Nanobody variants against a Planococcaceae cytotoxin

The target was a cytotoxin from Planococcaceae: MFELEITNKFKKSYKKFHKNEQKAVSEALKLLATAPPFQPSLRTKRIEGTKSTFEATPNINIRISWEYSQTAEQTLILRNCGHHHDLLRNP

The starting nanobody, numbered sequentially rather than by an antibody scheme: QWQLVESGGGLVQAGGSLRLSCTASGFTVSNKFMGWYRQTAGNEREWVAFIYTEDLIFYADSVKGRFTISRDNAKNTVYLQMNSLKPEDTAVYYCAANDPDTSDISWGQGTPVTVSS

All structures and changes in binding described here were predicted by computation, and none was measured in an experiment.

Trial 1. The binder received two swaps, Phe58→Leu in CDR2 and Asn98→His in CDR3. Phe58 had rested against the target's Phe2, Tyr68 and Gln74, and Asn98 against its Phe38. The variant was predicted to bind worse than the starting design, which remained the baseline. It could not be placed reliably on the target, so its contacts were unknown, and this trial alone could not divide the loss between the swaps.

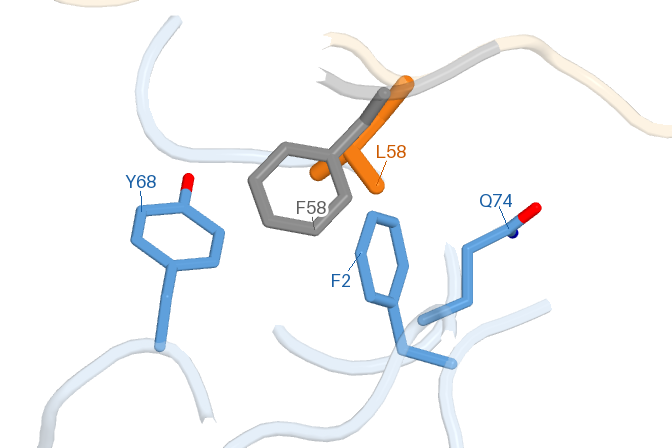
Phe58→Leu, with the old side chain in gray, the new one in orange, and the target's Phe2, Tyr68 and Gln74 in blue. Only one of the repeated predictions is pictured each time, with dashes for its possible hydrogen bonds; some don't hold up in repeat predictions, and the text doesn't count them.

Trial 2. Phe58→Leu was made alone, removing the ring that lay against the target's Phe2, Tyr68 and Gln74. Predicted binding was again worse. No dependable pose emerged, but leucine is smaller than phenylalanine and lacks its flat face, so it probably covered this largely aromatic patch less well.

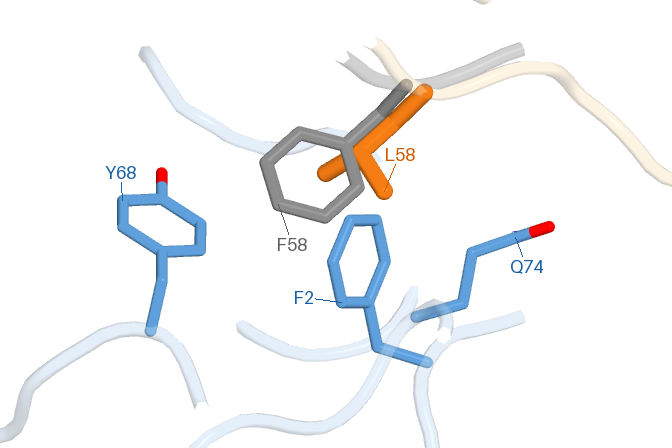
Phe58→Leu beside the target's Phe2, Tyr68 and Gln74.

Trial 3. Asp101→Trp and Ser103→His altered CDR3, where Asp101 had formed a salt bridge with the target's Arg46 and Ser103 a hydrogen bond to the backbone of its Thr44. This pair was predicted to bind far worse, and its position on the target was uncertain. Losing the negative charge, crowding the target's backbone with a ring, or both could have been responsible.

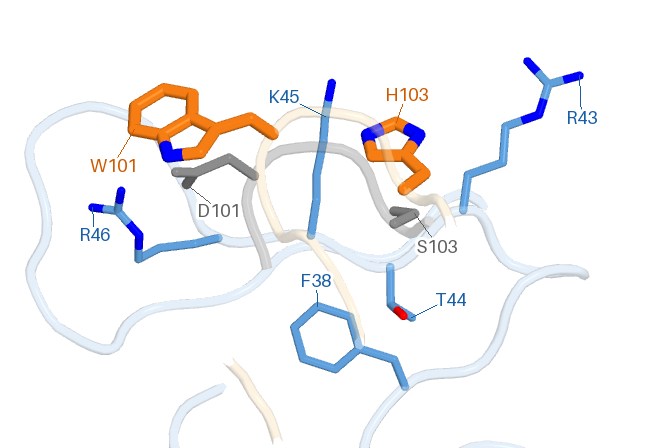
Asp101→Trp and Ser103→His, laid onto the baseline's pose, near the target's Phe38, Arg43, Thr44, Lys45 and Arg46.

Trial 4. Pro100→Glu replaced a CDR3 residue that touched the target's Phe38 and shared a backbone-to-backbone hydrogen bond with its Arg46. The prediction was for far worse binding, with no trustworthy arrangement of the complex. Proline restricts the backbone, and it may have held the loop in the shape that this bond required.

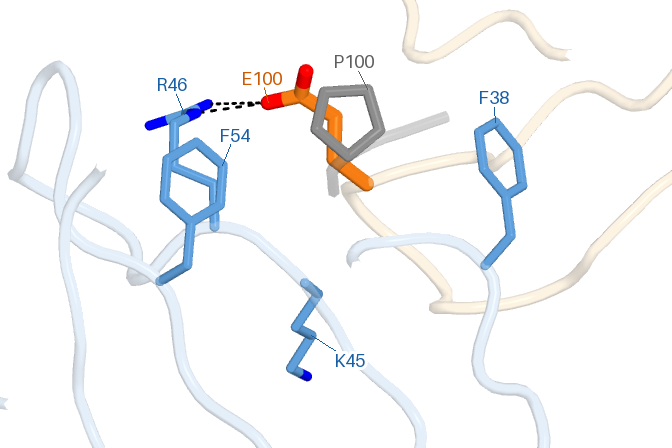
Pro100→Glu with the target's Phe38, Lys45, Arg46 and Phe54.

Trial 5. Phe58→Tyr added a hydroxyl to the ring facing the target's Phe2, Tyr68 and Gln74, while Asp101→Glu lengthened the acid paired with its Arg46. The variant was predicted to bind better and became the baseline. Both new residues kept those partners. Elsewhere, the binder's Lys64 exchanged a salt bridge with target Glu73 for a hydrogen bond to Gln74, and its Ser103 lost the bond to target Thr44. The hydroxyl or the acid's longer reach may have improved the fit, but the contacts singled out neither.

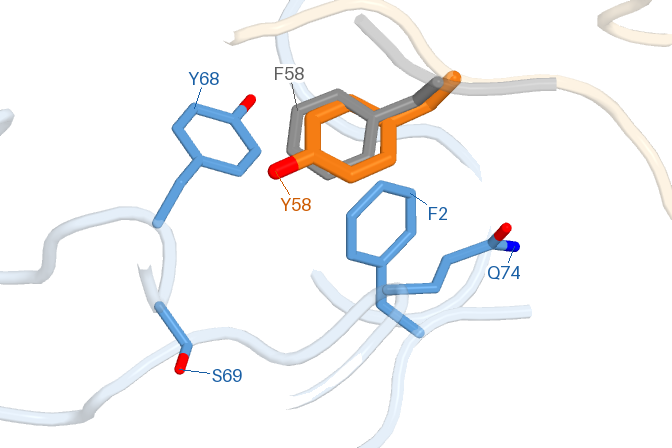
Phe58→Tyr among the target's Phe2, Tyr68, Ser69 and Gln74.

Trial 6. Pro100→Glu was repeated on the new baseline, where the proline still made its backbone hydrogen bond with the target's Arg46. Once more the variant was predicted to bind far worse. Glu100 only grazed the target's Lys45 and Arg46, and the bond was gone. An acid near these basic residues was apparently no substitute for the loop geometry that proline supported.

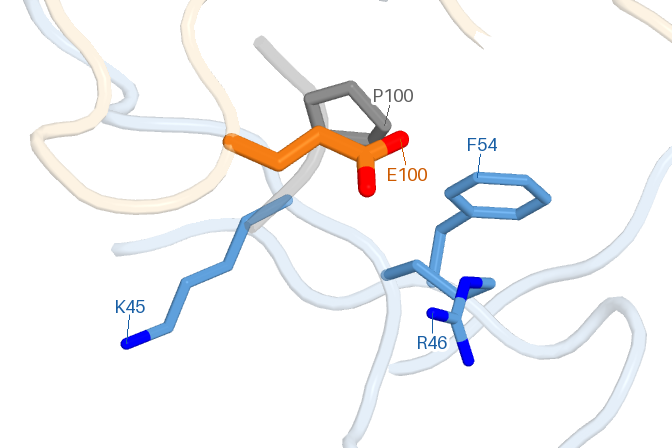
Pro100→Glu near the target's Lys45, Arg46 and Phe54.

Trial 7. Tyr52→Phe and Tyr58→Ile came together in CDR2. Tyr52 had leaned on the target's Phe54, and Tyr58 on its Phe2, Tyr68 and Gln74. Binding was predicted to be far worse. Phe52 retained its partner, whereas Ile58 reached Phe2 and Tyr68 but not Gln74, and the binder's Lys64 regained its salt bridge with target Glu73. The missing ring at 58 was the likelier cause, given trial 2, although a cost from losing the hydroxyl at 52 could not be excluded.

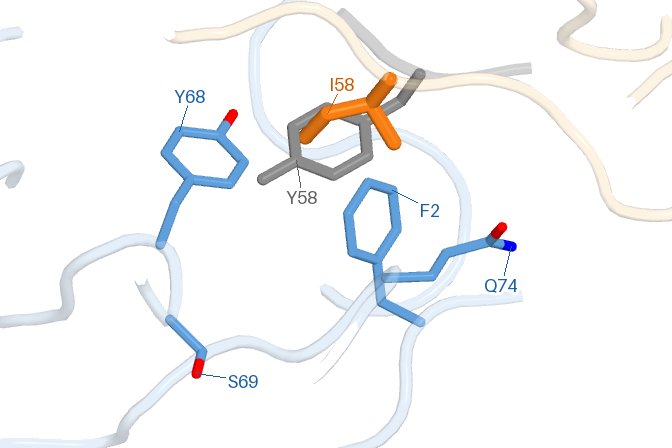
Tyr58→Ile facing the target's Phe2, Tyr68, Ser69 and Gln74.

Trial 8. Phe33→Ile in CDR1 was combined with Asn98→Thr. Phe33 had spanned the target's Pro37, Phe38, Phe54 and Tyr68, and Asn98 had touched Phe38. The variant was predicted to bind about as well as the baseline, and neither swap was kept. Both new side chains met only Phe38, while the binder's Lys64 switched from target Gln74 back to Glu73. The contacts did not explain why so much lost packing cost so little, though one swap may have offset the other.

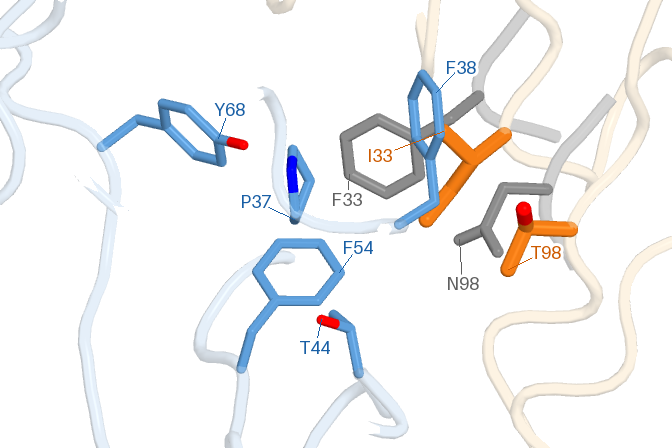
Phe33→Ile and Asn98→Thr with the target's Pro37, Phe38, Thr44, Phe54 and Tyr68.

Trial 9. Tyr52→Met and Tyr58→Asn removed two rings, the first from beside the target's Phe54 and the second from its Phe2, Tyr68 and Gln74. Together they were predicted to make binding worse. Met52 lay against Tyr68 instead of Phe54. Asn58 lost Tyr68 but still touched Phe2 and Gln74, forming a hydrogen bond to the latter, and the binder's Pro100 settled against target Arg46. These additions seemingly did not repay the loss of aromatic packing at one or both positions.

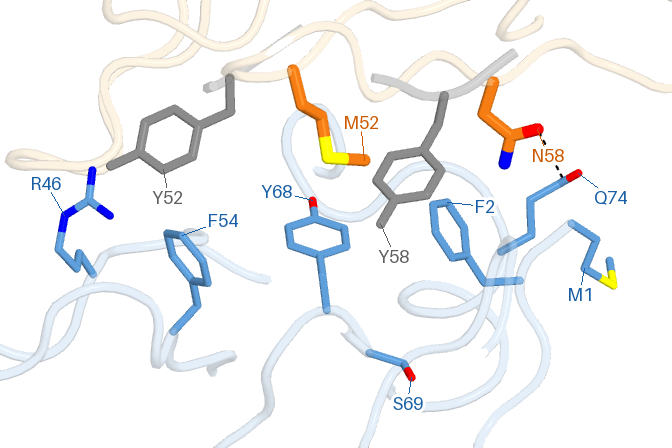
Tyr52→Met and Tyr58→Asn amid target residues including Phe2, Arg46, Phe54, Tyr68 and Gln74.

Trial 10. Asn98→Phe put a large nonpolar ring in place of a small amide that touched only the target's Phe38. This variant was predicted to bind better and was carried forward as the baseline. Phe98 extended across the target's Pro37, Phe38 and Thr44, and the binder's Ser103 gained hydrogen bonds to the backbone of target Arg43 and Thr44. The ring probably buried more surface and may also have steadied the neighbouring stretch of CDR3.

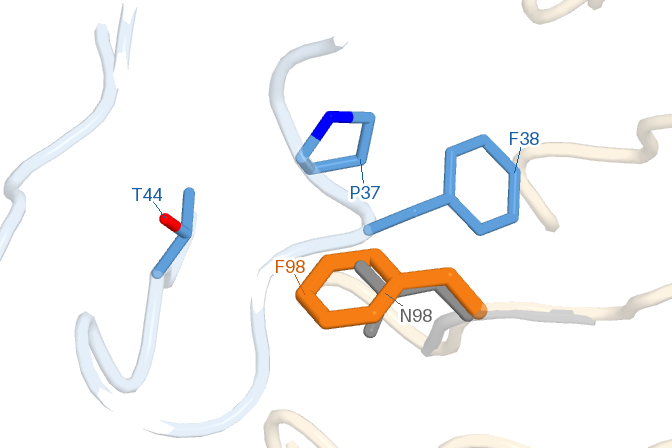
Asn98→Phe beside the target's Pro37, Phe38 and Thr44.

Trial 11. Phe33→Met introduced a flexible chain where a ring had contacted the target's Pro37, Phe38, Phe54 and Tyr68. The methionine variant was predicted to bind worse. It lost Tyr68 while keeping the other partners, which suggested that the ring filled this site more fully. That inference was tentative, since isoleucine had given up more packing in trial 8 with no net penalty, albeit with threonine rather than phenylalanine at 98.

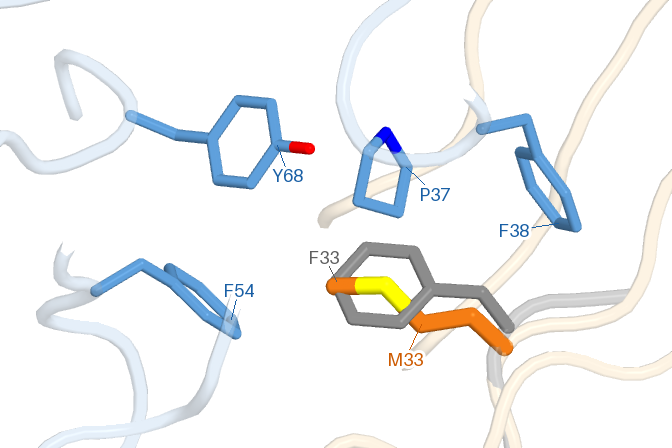
Phe33→Met among the target's Pro37, Phe38, Phe54 and Tyr68.

Trial 12. Leu56→Ile moved the branch point of a CDR2 side chain that rested on the target's Tyr68. Better binding was predicted, and the swap joined the baseline. Ile56 touched the same residue, so the contacts offered no explanation. Branching closer to the backbone may have stiffened this segment or given a snugger fit against the ring.

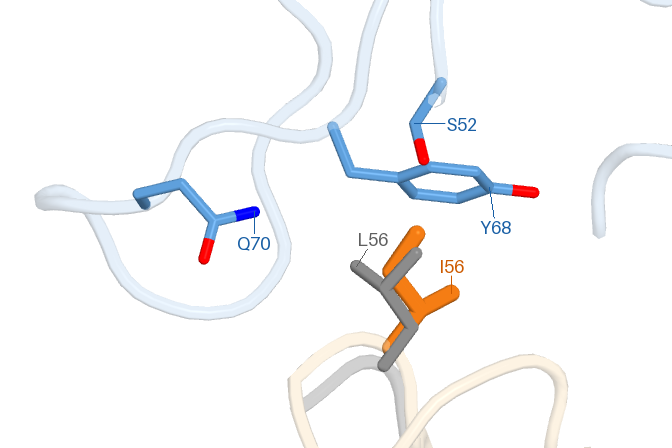
Leu56→Ile near the target's Ser52, Tyr68 and Gln70.

Trial 13. Asp55→Tyr changed a CDR2 residue that only brushed the target's Gln70. Predicted binding was essentially unchanged, and the baseline kept its aspartate. Tyr55 found no lasting partner on the target. The position probably lay too far toward the rim of the interface for this change of size and charge to matter.

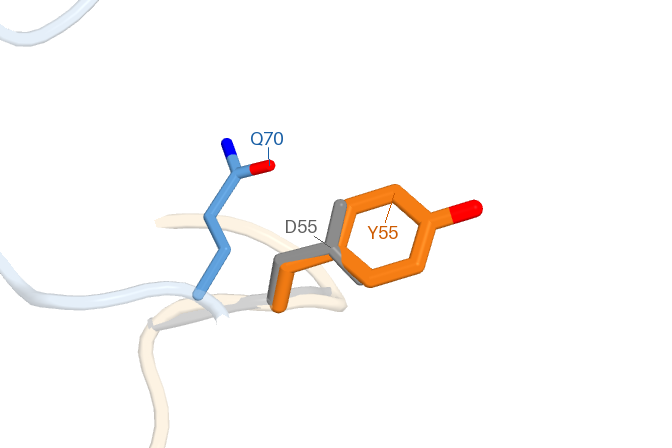
Asp55→Tyr and the target's Gln70.

Trial 14. Pro100→Asp was paired with Ser103→Asn. Pro100 had made the backbone bond with the target's Arg46, while Ser103 had bonded to the backbone of its Arg43 and Thr44 and nestled against Arg43 and Lys45. The variant was predicted to bind far worse. Asp100 lay against Lys45 without the backbone bond, and Asn103 bonded instead to the backbone of target Pro40, touching that residue and Arg43. Target Arg46 lost its salt bridge with the binder's Glu101 and gained a hydrogen bond with the binder's Tyr52. Either swap, or both, may have pulled CDR3 out of register with the target's loop.

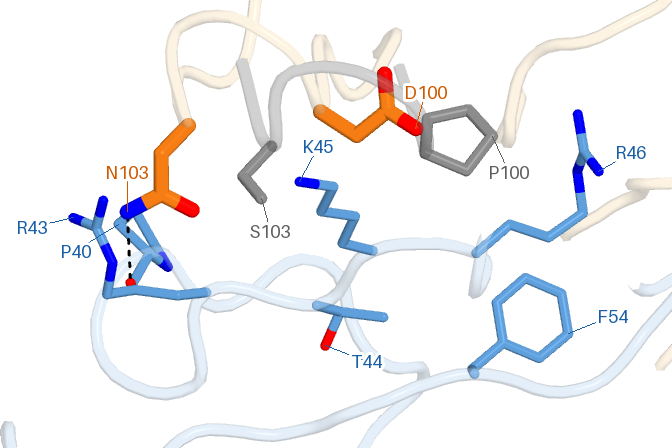
Pro100→Asp and Ser103→Asn along the target's Pro40, Arg43, Thr44, Lys45 and Arg46.

Trial 15. Tyr58→Val shortened the side chain that covered the target's Phe2, Tyr68 and Gln74. On its own, this swap was predicted to make binding far worse. Val58 reached only Phe2, and a new contact between the binder's Pro100 and target Phe54 did not compensate. In line with the leucine, isoleucine and asparagine variants, position 58 appeared to need the length and breadth of an aromatic ring.

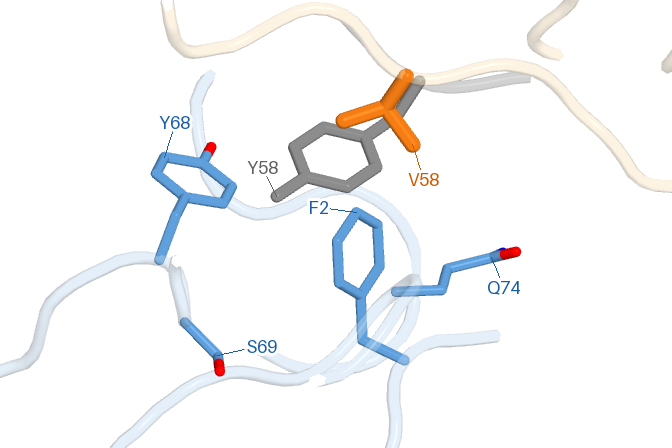
Tyr58→Val opposite the target's Phe2, Tyr68, Ser69 and Gln74.

Trial 16. Gly35→Tyr added a side chain at a CDR1 position that had made only glancing contact with the target's Phe38. Far worse binding was predicted. Tyr35 did meet the target's Pro36 and Pro37, but the binder's Phe33 came away from target Pro37 and Tyr68, and its Phe50 from target Phe2. The new ring probably acted as a wedge where glycine had let the surfaces close together. Added packing of the binder's Pro100 on target Phe54 and its Glu101 on target Arg46 did not rescue the variant.

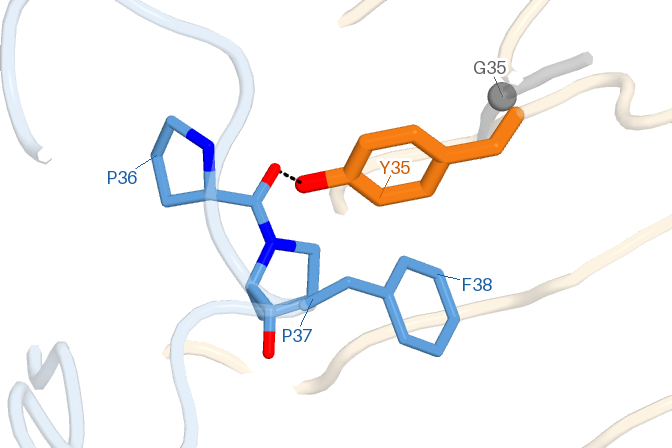
Gly35→Tyr next to the target's Pro36, Pro37 and Phe38.

Trial 17. Ser103→Leu replaced the small polar residue that bonded to the backbone of the target's Arg43 and Thr44 and sat against its Arg43 and Lys45. The variant was predicted to bind far worse, and no reliable complex was obtained. Leucine has no hydroxyl and needs more room, and either difference could have mattered. The histidine and asparagine variants fitted this reading, although each had carried a second swap.

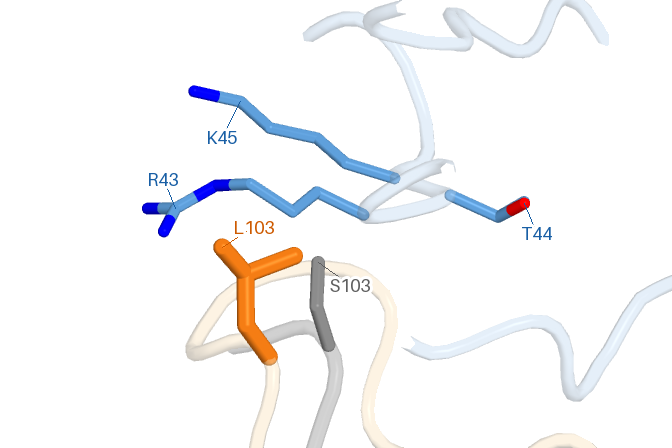
Ser103→Leu beside the target's Arg43, Thr44 and Lys45.

The best design overall was the baseline set in trial 12, which carried Leu56→Ile, Phe58→Tyr, Asn98→Phe and Asp101→Glu. It was predicted to bind far better than the starting nanobody, and its interface was modelled with confidence.

Its sequence was: QWQLVESGGGLVQAGGSLRLSCTASGFTVSNKFMGWYRQTAGNEREWVAFIYTEDIIYYADSVKGRFTISRDNAKNTVYLQMNSLKPEDTAVYYCAAFDPETSDISWGQGTPVTVSS

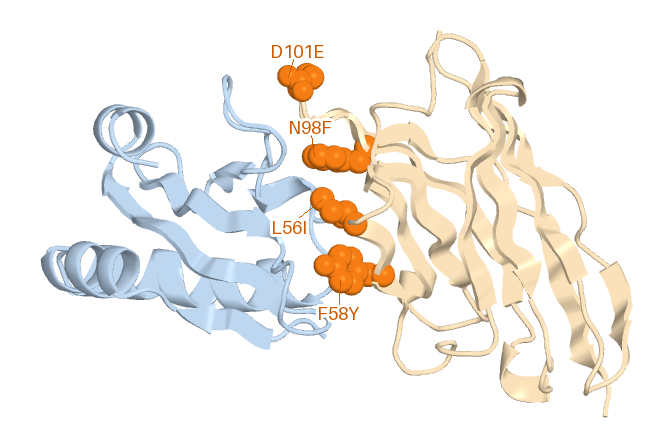
The whole final complex, with the target in pale blue, the binder in pale orange and the side chains that differ from the start as orange spheres.

Against this target, the predictions favored a broad aromatic face laid over the target's Phe2, Pro36, Pro37, Phe38, Phe54 and Tyr68. The clearest preferences were for a ring at binder position 58, long enough to span target Phe2, Tyr68 and Gln74, and for phenylalanine at 98, over target Pro37, Phe38 and Thr44. Phenylalanine was preferred to methionine at binder position 33, and isoleucine to leucine at 56. The binder's Tyr37, Trp47, Phe50, Tyr52, Ala96 and Ile105 completed this face, and its Lys64 bonded to target Gln74, but none of these was varied alone.

Along the target's loop from Arg43 to Arg46, the predictions favored a closely matched CDR3: proline at 100 for the backbone bond to Arg46, an acid at 101 for the salt bridge with the same residue, and a small serine at 103 for bonds to the backbone of Arg43 and Thr44. Glutamate at 101 and tyrosine at 58 were favored as a pair, with their separate contributions unresolved.

The changes to avoid, by these predictions, were nonaromatic residues at binder position 58, an acid in place of Pro100, larger side chains at 103, and a bulky ring at Gly35. An added ring improved predicted binding at 98, where it extended the existing packing, made little difference at 55, where it found no partner, and was costly at 35, where it appeared to displace its neighbours.